Edits to an antibody Fv against a glyoxalase-like protein

The target is a glyoxalase-like domain-containing protein from Mycobacteriales. The site spans helices, strands and loops, and the binder is an antibody Fv with a heavy chain (HC) and a light chain (LC).

Target sequence: MITEIRLQSNDGESTARFWSAIFNVPAEELGDGSWRITPAGGPTVVVDTARVWETISRYVDVTVAVDSGAPDRLRALGFEVSVDGSKAVDVNGCDNTVFLVQT

Starting design: VH: QVQLVQSGAEVKKPGASVKVSCKASGYTSDFLPTHWVRQAPGQGLEWMGRITLSSGIKKYAPRLQDRVTMTRDTSTSTVYMELSSLRSEDTAVYYCARNGADNKFYWGQGTTVTVSS VL: DVVMTQSPLSLPVTLGQPASISCKSSQSLLSPYGIYRLNWFQQRPGQSPRRLIYWASEKASGVPDRFSGSGSGTDFTLKISRVEAEDVGVYYCMQDVQLPYTFGQGTRLEIK

Numbering is sequential along each chain, and residues without an HC or LC label belong to the target. All structures and binding effects here are computed, not measured. Each variant is made from, and compared with, the template, meaning the best design so far.

1. Q: What follows from HC F31Q in CDR-H1 with HC G100R in CDR-H3? A: Predicted affinity falls sharply. In the template, HC F31 lies against target E13, S14, R17, L77 and F79, while HC G100 grazes R75 and G78. The variant cannot be placed reliably. Losing the aromatic ring or crowding the glycine's position could each be responsible.

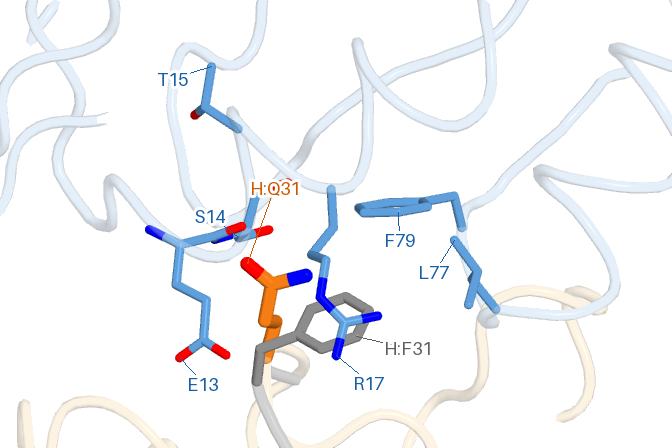
HC F31Q is overlaid on the template's pose near target E13, R17 and F79, with the old side chain gray, the new orange and target residues blue. These views use one predicted model apiece and draw its polar contacts as dashes; the text follows the consensus of the predictions, so the two can differ.

2. Q: How do HC S55H in CDR-H2 and HC D102E in CDR-H3 fare? A: Predicted binding is reduced. The serine only brushes target D11, whereas the histidine hydrogen-bonds to E13. The glutamate keeps the aspartate's backbone bond to R75. HC N99 gains a bond to the G78 backbone, but HC L32 loses its packing against F79, which may outweigh the added bonds.

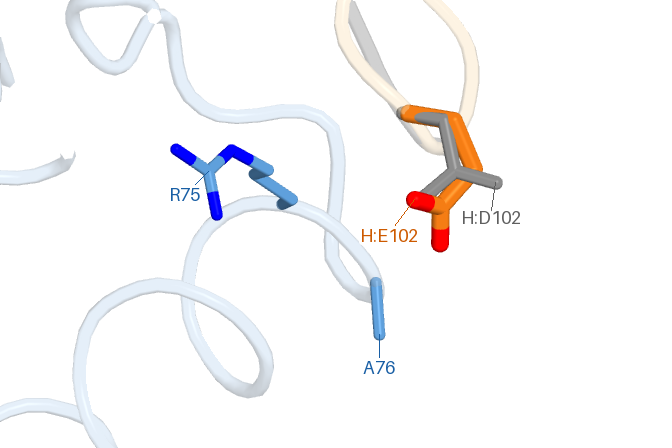
HC D102E is shown beside target R75 and A76.

3. Q: What about LC Y54F in the framework with LC E58I in CDR-L2? A: The modelled interface deteriorates badly. LC Y54 and LC E58 hydrogen-bond to the target backbone at V81 and V83, respectively. Neither new side chain can form such a bond, a plausible cause, though the variant has no dependable pose to inspect.

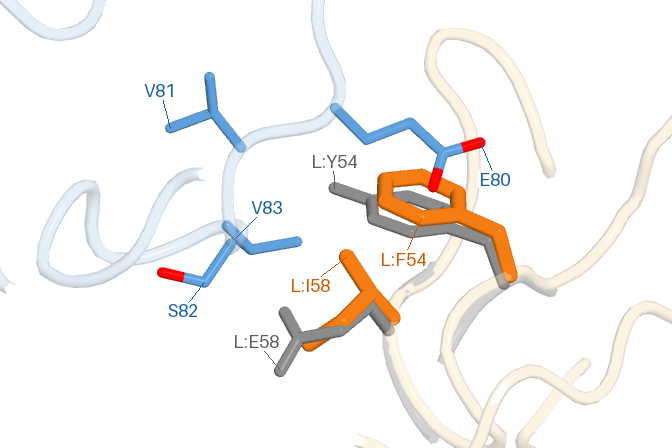
LC Y54F and LC E58I are overlaid on the template's pose near target E80 to V83.

4. Q: Suppose HC R50L in CDR-H2 accompanies LC W55Q in CDR-L2? A: The predicted effect is strongly negative. HC R50 hydrogen-bonds to target N92, while LC W55 bonds to E80 and covers E80 to S82 and K87 to V89. The variant's placement is uncertain, but leucine lacks arginine's donors, and glutamine probably cannot cover so broad a surface.

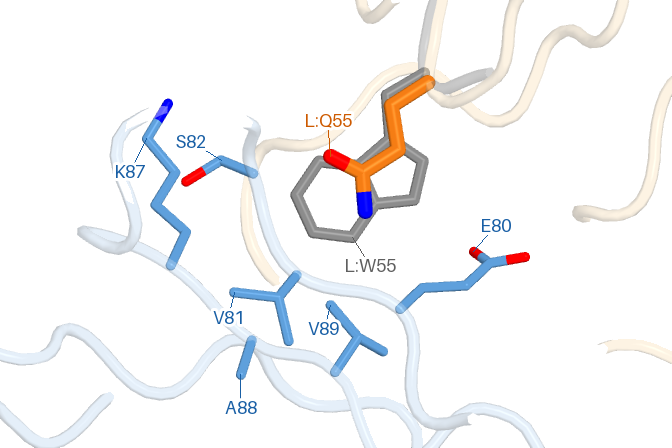
LC W55Q is overlaid on the template's pose near target E80, K87 and V89.

5. Q: What do two valines do, LC I35V in CDR-L1 and LC W55V? A: They are predicted to impair binding severely. LC I35 rests on target T97, and LC W55 spreads over the patch around E80. No trustworthy pose emerges. Both edits shrink a packing side chain, so lost surface contact is a likely cause.

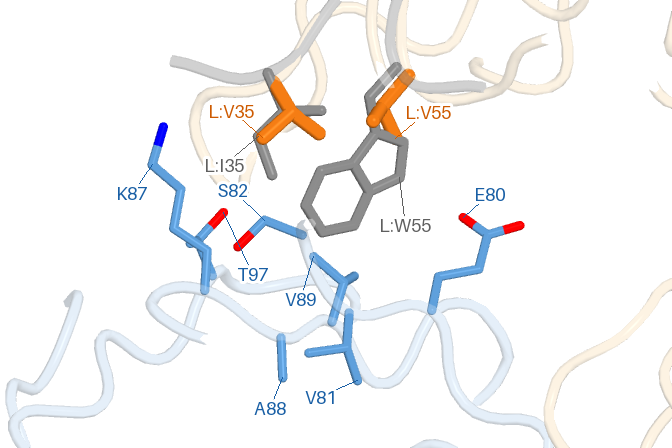
LC W55V and LC I35V are overlaid on the template's pose near target E80, V89 and T97.

6. Q: What comes of combining HC L32D, HC S54G, LC P32Q and LC Y54W? A: Predicted binding is greatly reduced. In the template, HC L32 meets target G78 and F79, HC S54 bonds to E13, LC P32 touches Y59, and LC Y54 bonds to the V81 backbone. A charge beside F79 may be costly, but four edits and an unresolved pose leave the cause open.

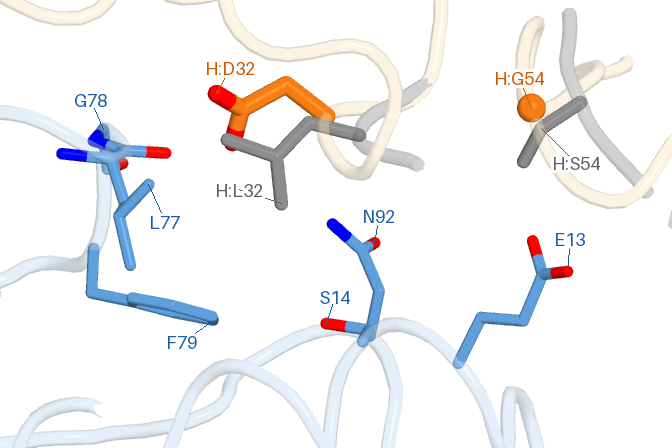
HC L32D and HC S54G are shown with target E13, G78 and F79.

7. Q: And two tyrosines, HC G100Y and LC W55Y? A: Predicted affinity falls steeply. The new contacts cannot be assigned with confidence. Tyrosine may be too bulky where the glycine skims target R75 and G78, or may fail to reproduce the tryptophan's broad packing and bond to E80.

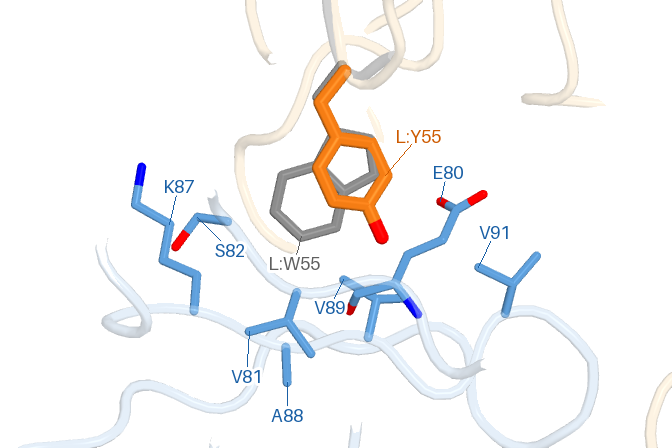
LC W55Y is overlaid on the template's pose near target E80, K87 and V89.

8. Q: Where do HC N103F in CDR-H3 and LC Y33V in CDR-L1 lead? A: The modelled interface deteriorates greatly. HC N103 bonds to the target backbone at V81, and LC Y33 does so at Y59 while resting against Y59 and D61. The variant finds no convincing pose, perhaps because neither nonpolar side chain can supply those bonds.

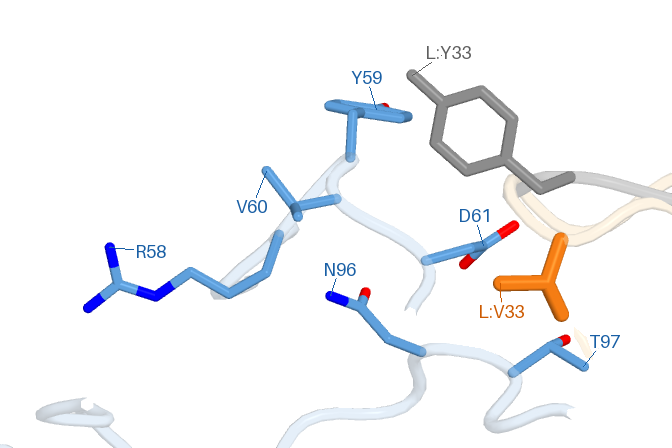
LC Y33V is overlaid on the template's pose near target Y59 and D61.

9. Q: What happens with two amides, HC D102N and LC Y33Q? A: Predicted affinity rises sharply, and this variant becomes the template. HC N102 keeps the backbone bond to target R75 while shedding a negative charge. LC Q33 trades the tyrosine's contacts for a bond to the R58 backbone and packing against N96, T97 and F99. HC F31 gains backbone bonds with S14 and N92, HC T52 replaces HC R50 in bonding to N92, and HC I57 leaves W53. A flexible amide may suit the polar patch near T97, but neither edit is tested alone.

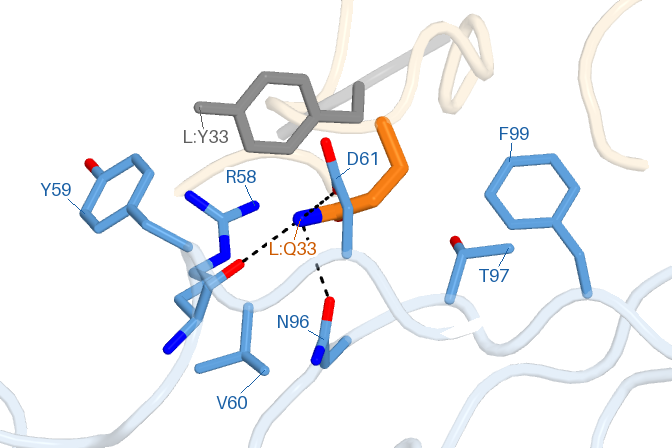
LC Y33Q is shown with target R58, N96, T97 and F99.

10. Q: How about HC F31I, HC R50W, LC I35L and LC Y54F? A: Predicted binding is much reduced. HC I31 retains target E13, R17 and F79 but loses S14, L77 and both backbone bonds. HC W50 gives up the arginine's packing against W53, and LC L35 only skims K87 and T97. LC F54 still touches V81 but lacks the hydroxyl to bond with it. These losses probably add up.

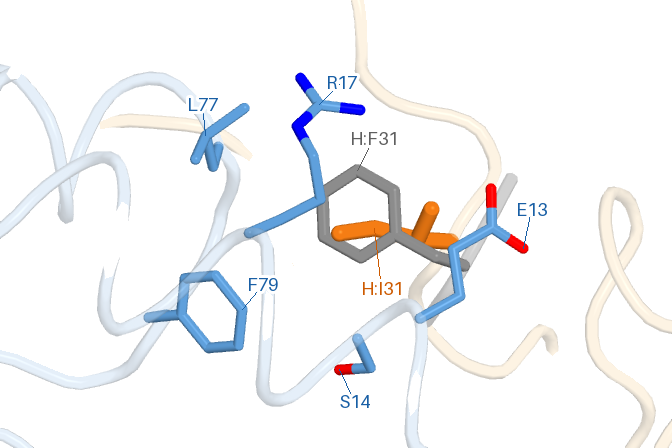
HC F31I is shown among target E13, S14, R17, L77 and F79.

11. Q: What is the effect of HC R50T with HC G100D? A: The pair is predicted to impair binding heavily. The threonine loses the arginine's contact with target W53, and the aspartate merely grazes G78. HC F31 also loses both backbone bonds and HC L32 leaves F79, suggesting that the edits unsettle neighbouring CDR-H1.

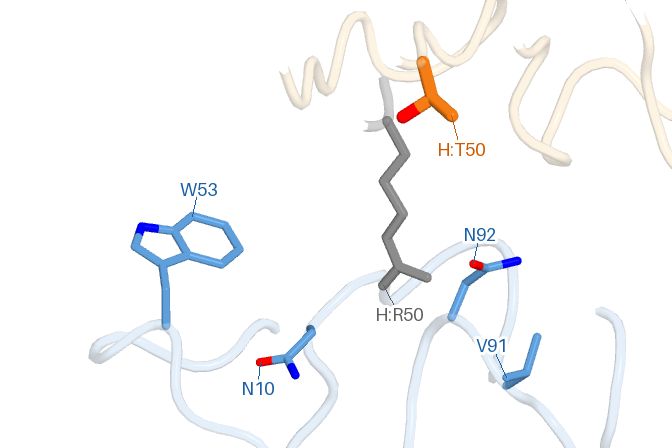
HC R50T is shown with target W53 and N92.

12. Q: What do LC S31T, LC K59R, LC D96S and LC V97L do together? A: The modelled interface improves, and all four edits join the template. LC T31 packs against target Y59, where the serine only brushes T97. In CDR-L3, LC S96 removes a negative charge near E80, and LC L97 preserves a backbone bond with R58. LC R59, like the lysine, hardly reaches V83. LC Q33 loses its R58 bond but gains Y59 packing and a bond to T97. Less repulsion and closer packing may both contribute.

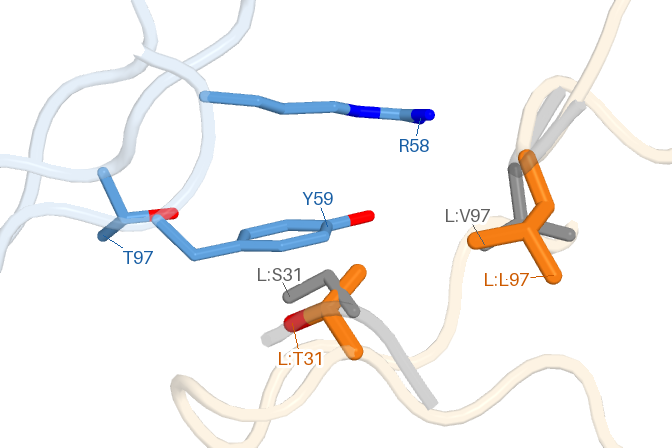
LC V97L and LC S31T are shown with target R58, Y59 and T97.

13. Q: Suppose the edits are HC F31Q, HC G100L, HC N102F and LC W55T? A: The predicted effect is strongly negative. The variant, which cannot be positioned reliably, lacks the rings that cover the target patches around F79 and V89. That could explain the result, as could added bulk in CDR-H3 near R75.

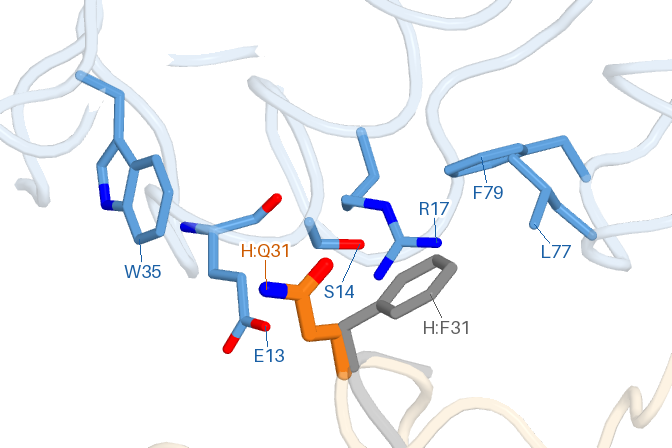
HC F31Q is overlaid on the template's pose near target S14, R17 and F79.

14. Q: How do HC S29A, HC S54K, HC A101Q and LC Q33N fare? A: Predicted affinity falls. HC K54 turns a hydrogen bond with target E13 into a salt bridge, and HC Q101 adds a bond to the A76 backbone. However, HC A29 loses the bond to the L77 backbone, and HC F31 slips off E13. LC N33 still bonds to T97 but no longer to D61 or N96, perhaps because it is one carbon shorter.

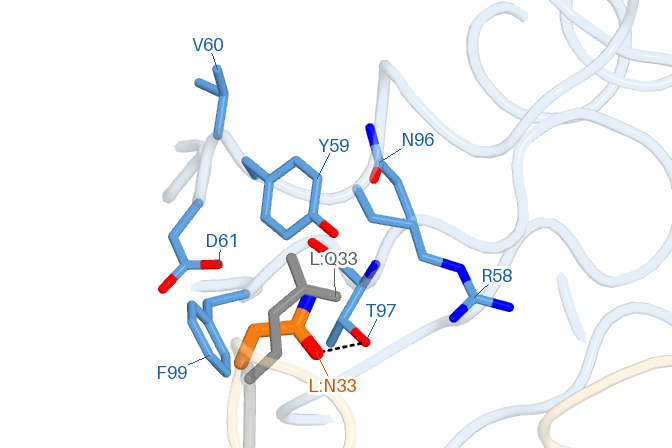
LC Q33N is shown with target D61, N96 and T97.

15. Q: What results from HC T52S, HC I57R, LC Q33R and LC L97Q? A: Predicted binding is reduced. HC R57 exchanges packing at target N10 and D11 for packing at W53 and bonds to the N10 and A50 backbones. LC R33 replaces the glutamine's several hydrogen bonds with a salt bridge to D61. HC S52 loses the N92 bond, and LC Q97 the R58 bond. The new contacts apparently do not repay these losses.

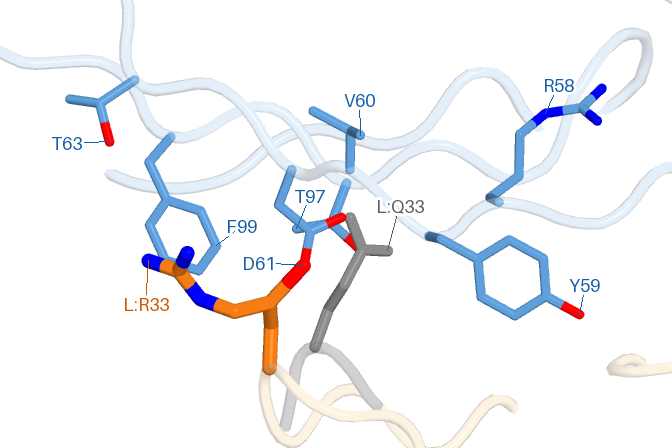
LC Q33R is shown with target D61, T97 and F99.

The best design overall is variant 12, with predicted binding greatly improved over the start. It carries HC D102N plus LC S31T, LC Y33Q, LC K59R, LC D96S and LC V97L.

Final design: VH: QVQLVQSGAEVKKPGASVKVSCKASGYTSDFLPTHWVRQAPGQGLEWMGRITLSSGIKKYAPRLQDRVTMTRDTSTSTVYMELSSLRSEDTAVYYCARNGANNKFYWGQGTTVTVSS VL: DVVMTQSPLSLPVTLGQPASISCKSSQSLLTPQGIYRLNWFQQRPGQSPRRLIYWASERASGVPDRFSGSGSGTDFTLKISRVEAEDVGVYYCMQSLQLPYTFGQGTRLEIK

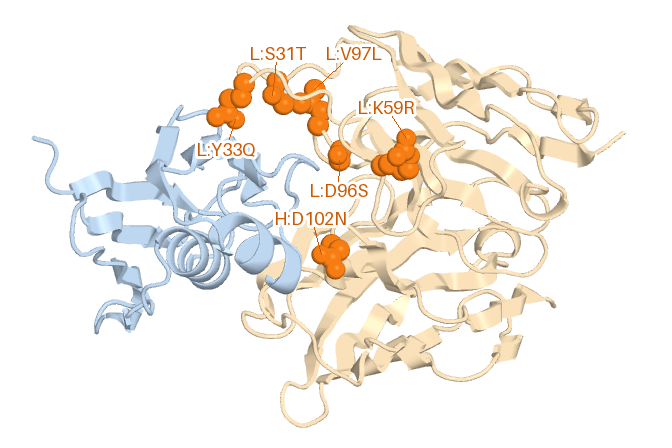
The final complex shows the target in pale blue, the binder in pale orange and side chains changed from the start as orange spheres.

What does this target want from a binder? Because the edits come in groups, each preference is an inference. The predictions favor two aromatic anchors: HC F31 between target R17, L77 and F79, and LC W55 on the patch around E80 and V89. They favor glutamine at LC 33, able to bond with D61, N96 and T97, and neutral side chains at HC 102 and LC 96. Around these, they favor keeping the hydrogen-bonding side chains of HC S29, HC T52, HC N103, LC Y54 and LC E58, along with arginine at HC 50 and glycine at HC 100.

The predictions argue against shrinking either anchor, placing an acid near target E80, or giving up several hydrogen bonds for a new salt bridge.